The target is a lipoprotein from Cystobacterineae.

Target sequence: MLSLPVLSVPRAALTLLLAMLSVSPAWAGDEAPAAPTKTQVNDASAREKLLGEHLLTLQWITFENAKAGEVQVTEENGLLKLKGSQKDAKGNYVTVEGVIEAVDAKSFVLVGKVETQVDHIAGGKTCPREGRFTFRITGKRRYWRMKEMENPCEDVADYVDIFLR

Starting binder sequence: MKTHEEELKELEEKPQKILDKLIKAIAEDKSYEEVLEVFDEFIDAFHEFLETNGDDEDKAKILVRYGKIVQALVQAYRVYKKNQ

The two are predicted to dock like this:
Amino acid sequence: MLSLPVLSVPRAALTLLLAMLSVSPAWAGDEAPAAPTKTQVNDASAREKLLGEHLLTLQWITFENAKAGEVQVTEENGLLKLKGSQKDAKGNYVTVEGVIEAVDAKSFVLVGKVETQVDHIAGGKTCPREGRFTFRITGKRRYWRMKEMENPCEDVADYVDIFLR
Amino acid sequence: MKTHEEELKELEEKPQKILDKLIKAIAEDKSYEEVLEVFDEFIDAFHEFLETNGDDEDKAKILVRYGKIVQALVQAYRVYKKNQ
């Protein structure tokens, strides 16, 4: 009795399945975080307010020991760059870094990374986020709030605020 | 002339009013966004504190305690409204 070759999947079928999976450029081409080389400045006064040092808070850390962190915003060749962190004595932290894609009167868009690690959130796991983050002032507040508030590791909201100076 | 204890009691008045407002908004079944607006009033108050009293350990403890309570309520309410 011959062993049937039906269990032997043709290489063409396997190649087609792998090719379909490998040619799925869902976000790799469109949503890959190609960092801008220039900041689109839609409000010059807002750009001036954004340059320099600012307080940075993640509420999980701030309500533990009432100490803010800091961010620095600098400009090179028309590109605004942002980097900063807040950390407590227990090693909980938030980091925010990247380049600024656009600045408007009440908001700016960061292309980069936001990472949190808080001992009672997600078992203390490092929770990285990469992509576009909109920081917006609402009402008469004196801070930009990161609008992408959902934590990727646990179903809680993170309130990341950068304060006007 | 105020004593240190009187200063601490007066410091509690504003965060307590915000907490009462939060509880009322929750009891009235306001939207999560409306409740978050009350939380943001507390963030404004806390930021003002950092600018003026950040090194006072006794005052910081009061604000930290209120911050923990207010945040816990807002996070719980967020989950509640998401599951309606």

All the structures here are predicted, and every verdict on binding is computed from their interfaces rather than measured.

The first trial, Ala60Leu + Gln71Tyr, makes the binder much less likely to bind, by the model. Both sites lie in its third helix. Gln71 rests against the target's Gln59, Trp60 and Phe63; the tyrosine gives up Gln59, reaching instead to Tyr159 and the backbone of Ala157. Leu60 finds no lasting partner, and the binder's Val64 and Lys68 stop packing against the target's Glu64. The added bulk may disturb how this helix sits, and the starting sequence remains the best design so far.

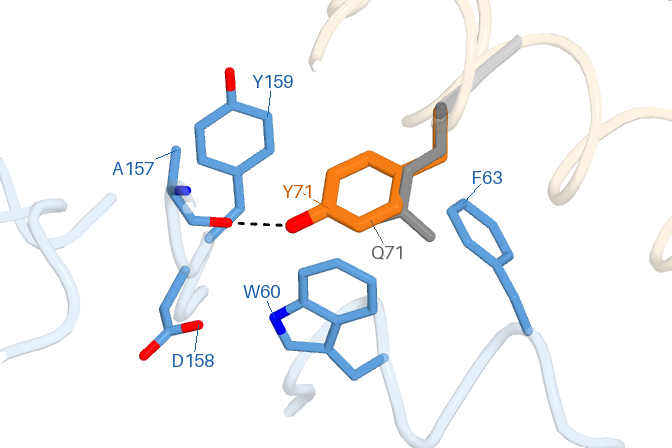
Gln71Tyr near target Trp60, Phe63, Ala157 and Tyr159, with the old binder overlaid on the new pose; the old side chain is gray, the new one orange and target residues blue. The close-ups each come from a single predicted structure, whose polar contacts are dashed; a bond that most other predictions lack is treated as absent in the text.

With Asp40Thr + Ile43Val, in the binder's second helix, predicted binding becomes far less likely. Asp40 forms a salt bridge with the target's Arg145, which neutral threonine replaces with a hydrogen bond. Ile43 lies against the target's Phe63 and Tyr143, and the shorter valine only grazes them. Either the lost charge or the looser packing could be responsible.

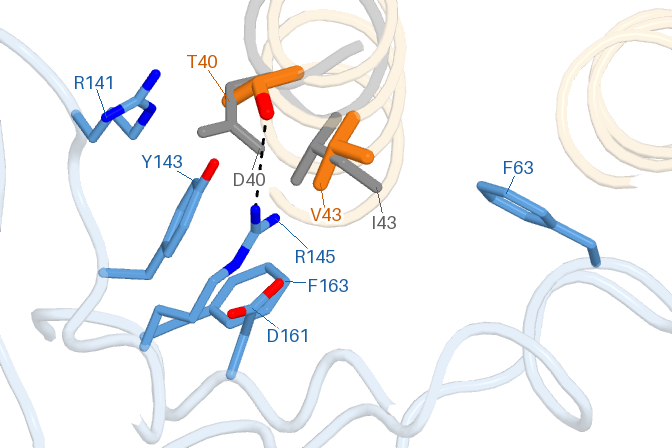
Asp40Thr and Ile43Val with target Phe63, Arg141, Tyr143 and Arg145.

Ile43Leu + Gly67Pro also leaves the binder much less likely to bind, and the model cannot place it with confidence. There are no new contacts to interpret, but both original residues sit by the target's Phe63. Proline is the natural suspect, since it interrupts backbone hydrogen bonding within the third helix, though the leucine is not tested alone.

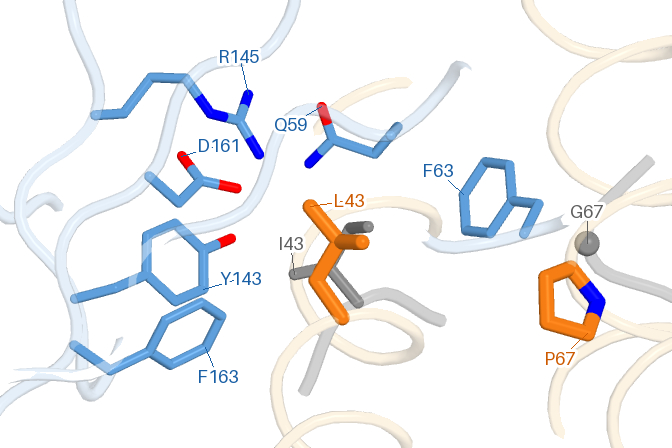
Ile43Leu and Gly67Pro with target Gln59, Phe63, Tyr143 and Phe163.

The model rates Asp44Glu + Arg78Tyr less likely to bind. Arg78, late in the binder's third helix, holds the target's Asp155 by both a salt bridge and a backbone hydrogen bond, while lying along Val156 and Ala157. Tyrosine preserves the packing but loses the bonds, suggesting that covering this surface is not enough. Glu44 merely brushes the target's Arg141, which Asp44 leans against.

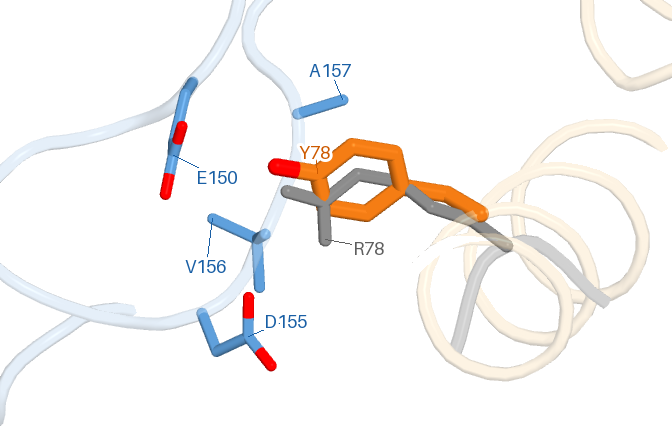
Arg78Tyr with target Glu150, Asp155, Val156 and Ala157.

Tyr32Leu + Lys68Phe sharply lowers the modelled chance of binding. Tyr32, in the binder's second helix, hydrogen-bonds to the target's Tyr159, whereas leucine has no polar tip and makes no stable contact. In the third helix, Lys68 lays its chain against the target's Phe63 and Glu64 and pairs its charge with the latter. Phenylalanine keeps only a glancing touch on Phe63, so both substitutions remove polar interactions and offer little in return.

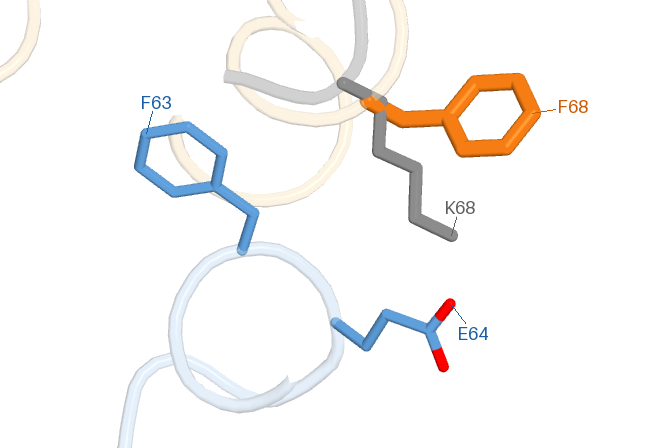
Lys68Phe with target Phe63 and Glu64.

Tyr32Gln + Asp44Ser is likewise far less likely to bind in the prediction. Glutamine can form hydrogen bonds, yet it fails to engage the target's Tyr159, so position 32 may need the reach and rigidity of the tyrosine ring. Ser44 is small and uncharged, and only skims the target's Arg141 and Tyr143.

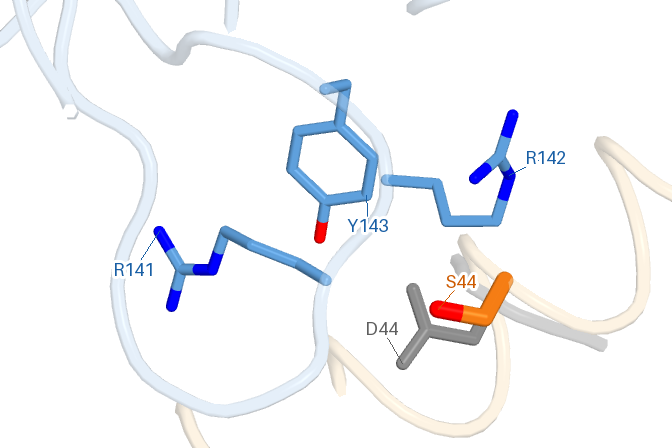
Asp44Ser with target Arg141, Arg142 and Tyr143.

For Asp44Ser + Phe46Lys, the model finds binding less likely. Phe46, in the binder's second helix, covers the target's Thr62, Phe63 and Ala66, and lysine retains only Thr62. The binder's His47 and Val64 lose their packing too. A charged side chain probably suits this largely nonpolar patch poorly, although Ser44, again without a firm contact, may share the cost.

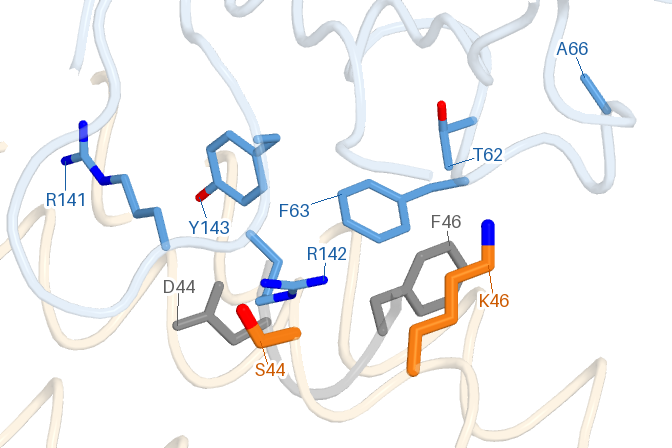
Asp44Ser and Phe46Lys with target Thr62, Phe63, Ala66, Arg141 and Tyr143.

Gly67Tyr + Lys68Asn makes the binder much less likely to bind, by the model. Tyr67 gains packing and a backbone hydrogen bond at the target's Gln59, but the binder's Phe39, Phe42 and Ile43 all come away from the target's Phe63. Glycine's lack of a side chain may be what leaves room for that ring. Asn68 also forfeits the salt bridge to the target's Glu64.

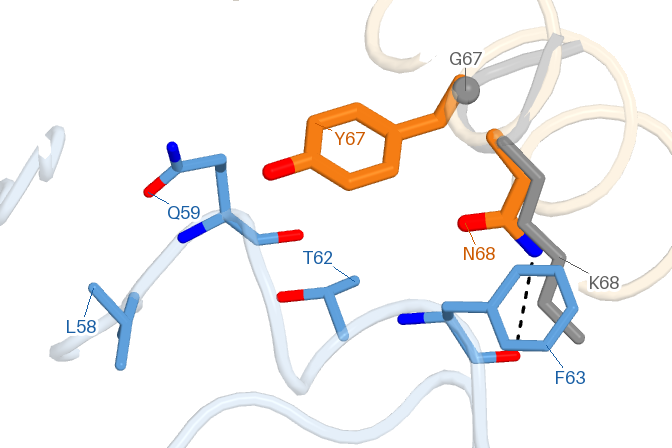
Gly67Tyr and Lys68Asn near target Gln59, Thr62 and Phe63, with the old binder overlaid on the new pose.

After Phe39Lys + Lys68Tyr, the predicted likelihood of binding drops steeply. The binder's Phe39 touches both Phe63 and Tyr159 of the target, and lysine holds neither. Tyr68 still lies against the target's Glu64 but cannot pair with its charge. The whole binder shifts, taking Tyr32 and Leu36 off Tyr159, as might happen when an aromatic anchor is removed.

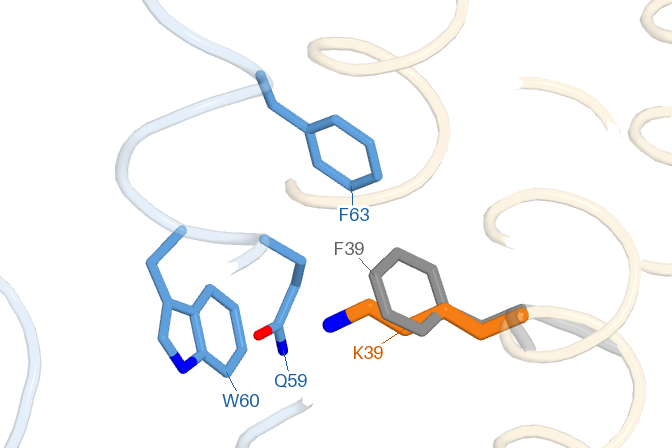
Phe39Lys near target Gln59, Trp60 and Phe63, with the old binder overlaid on the new pose.

Leu36Tyr + Phe39Val comes out less likely to bind in the model. These binder residues, a helical turn apart, both originally press against the target's Tyr159. Their replacements only graze it, Val39 no longer reaches Phe63, and the hydrogen bond from the binder's Tyr32 disappears. Moving the ring from one position to the other apparently fails to reproduce the fit.

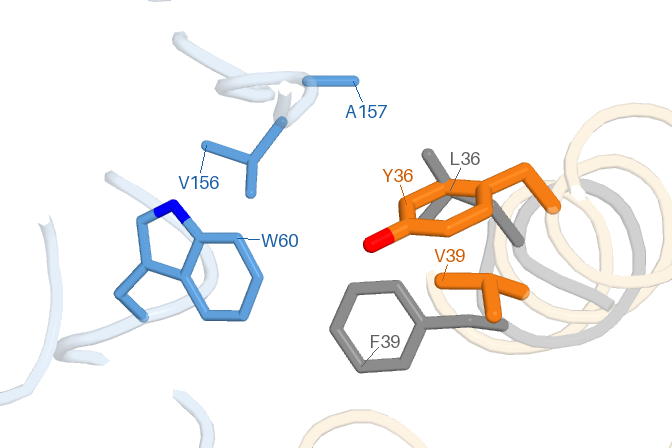
Leu36Tyr and Phe39Val near target Trp60, Val156 and Ala157, with the old binder overlaid on the new pose.

Val64Leu + Arg78Glu is predicted to be far less likely to bind, with no reliable placement on the target. Leucine adds bulk where the binder's Val64 meets the target's Phe63 and Glu64, and glutamate reverses the charge that pairs with Asp155. Crowding and repulsion are both plausible, but the prediction cannot distinguish them.

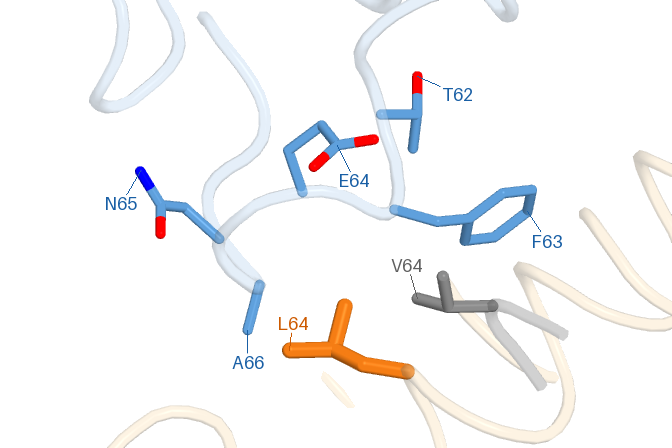
Val64Leu with target Thr62, Phe63, Glu64 and Ala66.

By the model, Leu36Ile + Arg78Glu is much less likely to bind as well. Glu78 loses the bonds to the target's Asp155, as expected for two acids, and hydrogen-bonds to Tyr159 instead. Ile36 scarcely meets that tyrosine, while the binder's Tyr32 lets go of it and Phe39 leaves the target's Phe63. The charge reversal probably contributes, though the altered branching at position 36 may matter too.

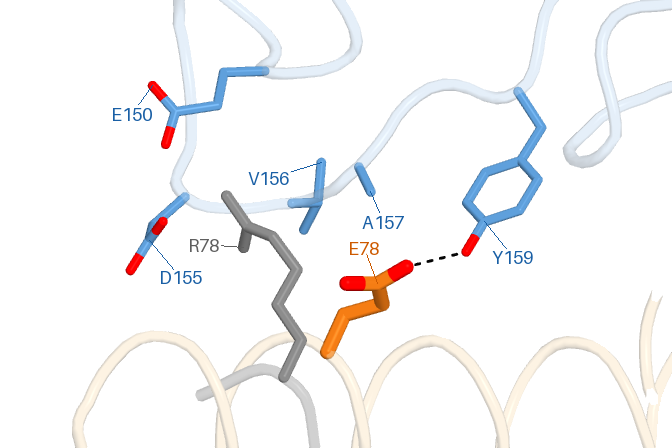
Arg78Glu with target Glu150, Asp155, Ala157 and Tyr159.

Val64Ser + Gln71Asn makes the binder more likely to bind, by the model. Asn71, one methylene shorter than glutamine, gives up the target's Trp60 but stays against Gln59 and Phe63, and now hydrogen-bonds to Gln59. Ser64 makes only light contact with the target's Thr62, Phe63 and Ala66. The shorter amide may be better placed, or the smaller residues may let the third helix settle more comfortably. Both are carried forward in what is now the best design so far.

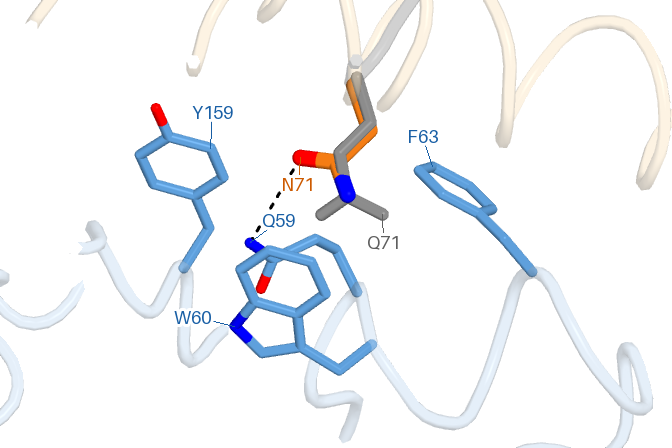
Gln71Asn with target Gln59, Trp60, Phe63 and Tyr159.

On that background, Phe46Leu + Ala60Gly is about as likely to bind, according to the model. Leu46 still covers the target's Thr62 and Phe63, losing only Ala66, and the binder's position 60 stays at the fringe of the interface. Position 46 seems to need a hydrophobic side chain more than a ring. Neither substitution is kept.

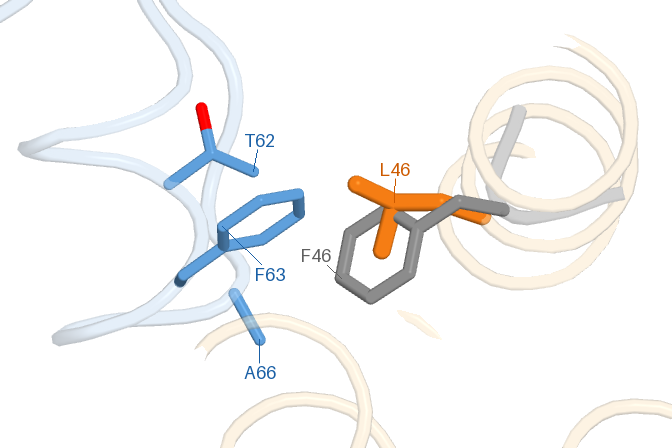
Phe46Leu with target Thr62, Phe63 and Ala66.

Asp40Ile + Lys68Arg leaves the binder far less likely to bind in the model. In the best design so far, Asp40 pairs with the target's Arg145 and hydrogen-bonds to Tyr143 and the Arg141 backbone. Isoleucine simply rests against Arg141. Arg68 keeps a positive charge yet loses the salt bridge to the target's Glu64, so geometry seems to count alongside charge. The hydrogen bond from the binder's Asn71 to Gln59 also goes.

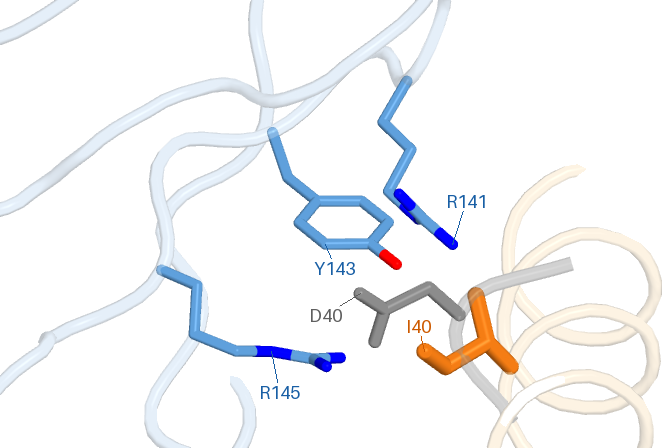
Asp40Ile with target Arg141, Tyr143 and Arg145.

With Ile43Val + Asp44Met, the model judges the binder more likely to bind, and both substitutions are kept. Where Asp44 only brushes the target, Met44 lies along Lys140 and Arg141, whose long aliphatic stems plausibly suit a flexible nonpolar partner. Val43 keeps the target's Tyr143 but releases Phe63 and Phe163, and the binder's Asp40 gains a salt bridge to Arg141. The same valine fares badly alongside Asp40Thr, which hints that losing the aspartate is the problem there, although the backgrounds differ.

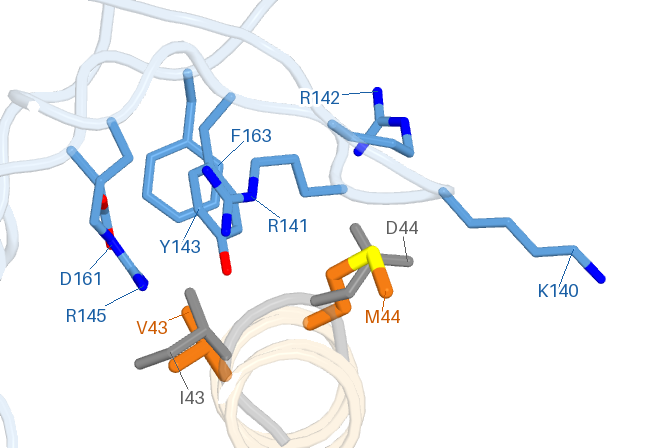
Ile43Val and Asp44Met with target Lys140, Arg141, Tyr143 and Phe163.

The best design overall is therefore Ile43Val + Asp44Met + Val64Ser + Gln71Asn. It has a confidently predicted interface and is much more likely to bind than the start, by the model.

Final binder sequence: MKTHEEELKELEEKPQKILDKLIKAIAEDKSYEEVLEVFDEFVMAFHEFLETNGDDEDKAKILSRYGKIVNALVQAYRVYKKNQ

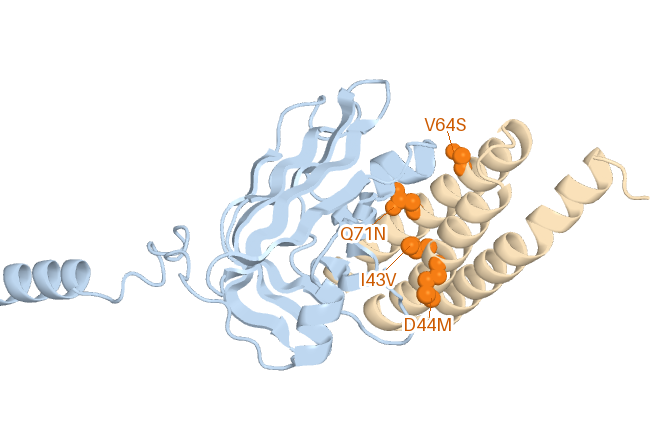
The whole final complex, with the target pale blue, the binder pale orange and side chains that differ from the start as orange spheres.

The predictions favor a binder that surrounds the target's Phe63 and Tyr159 with well-fitted hydrophobic side chains. The binder's Phe39 spans both, Phe42 and a phenylalanine or leucine at 46 cover Phe63, and Leu36 and Val74 meet Tyr159, with Tyr32 supplying a hydrogen bond. Nearby, the binder's Val43 and Met44 lie against the target's Tyr143 and the stems of Lys140 and Arg141.

Around this core, the predictions favor matched charges: the binder's Asp40 facing Arg141 and Arg145, Lys68 facing Glu64, Arg78 facing Glu150 and Asp155, and Lys82 also facing Asp155. Compact polar residues suit the third helix, where Ser64 hydrogen-bonds to the backbone of the target's Phe63 and Asn71 to Gln59, while Gln75 bonds to the Ala157 backbone.

They disfavor removing or reversing the charges at binder positions 40, 68 and 78, swapping Lys68 even for arginine, replacing Tyr32, putting lysine at 39 or 46, adding bulk at 64, 67 or 71, and placing proline at 67. Because every trial changes two residues together, these preferences are inferences, strongest where several substitutions at one position point the same way.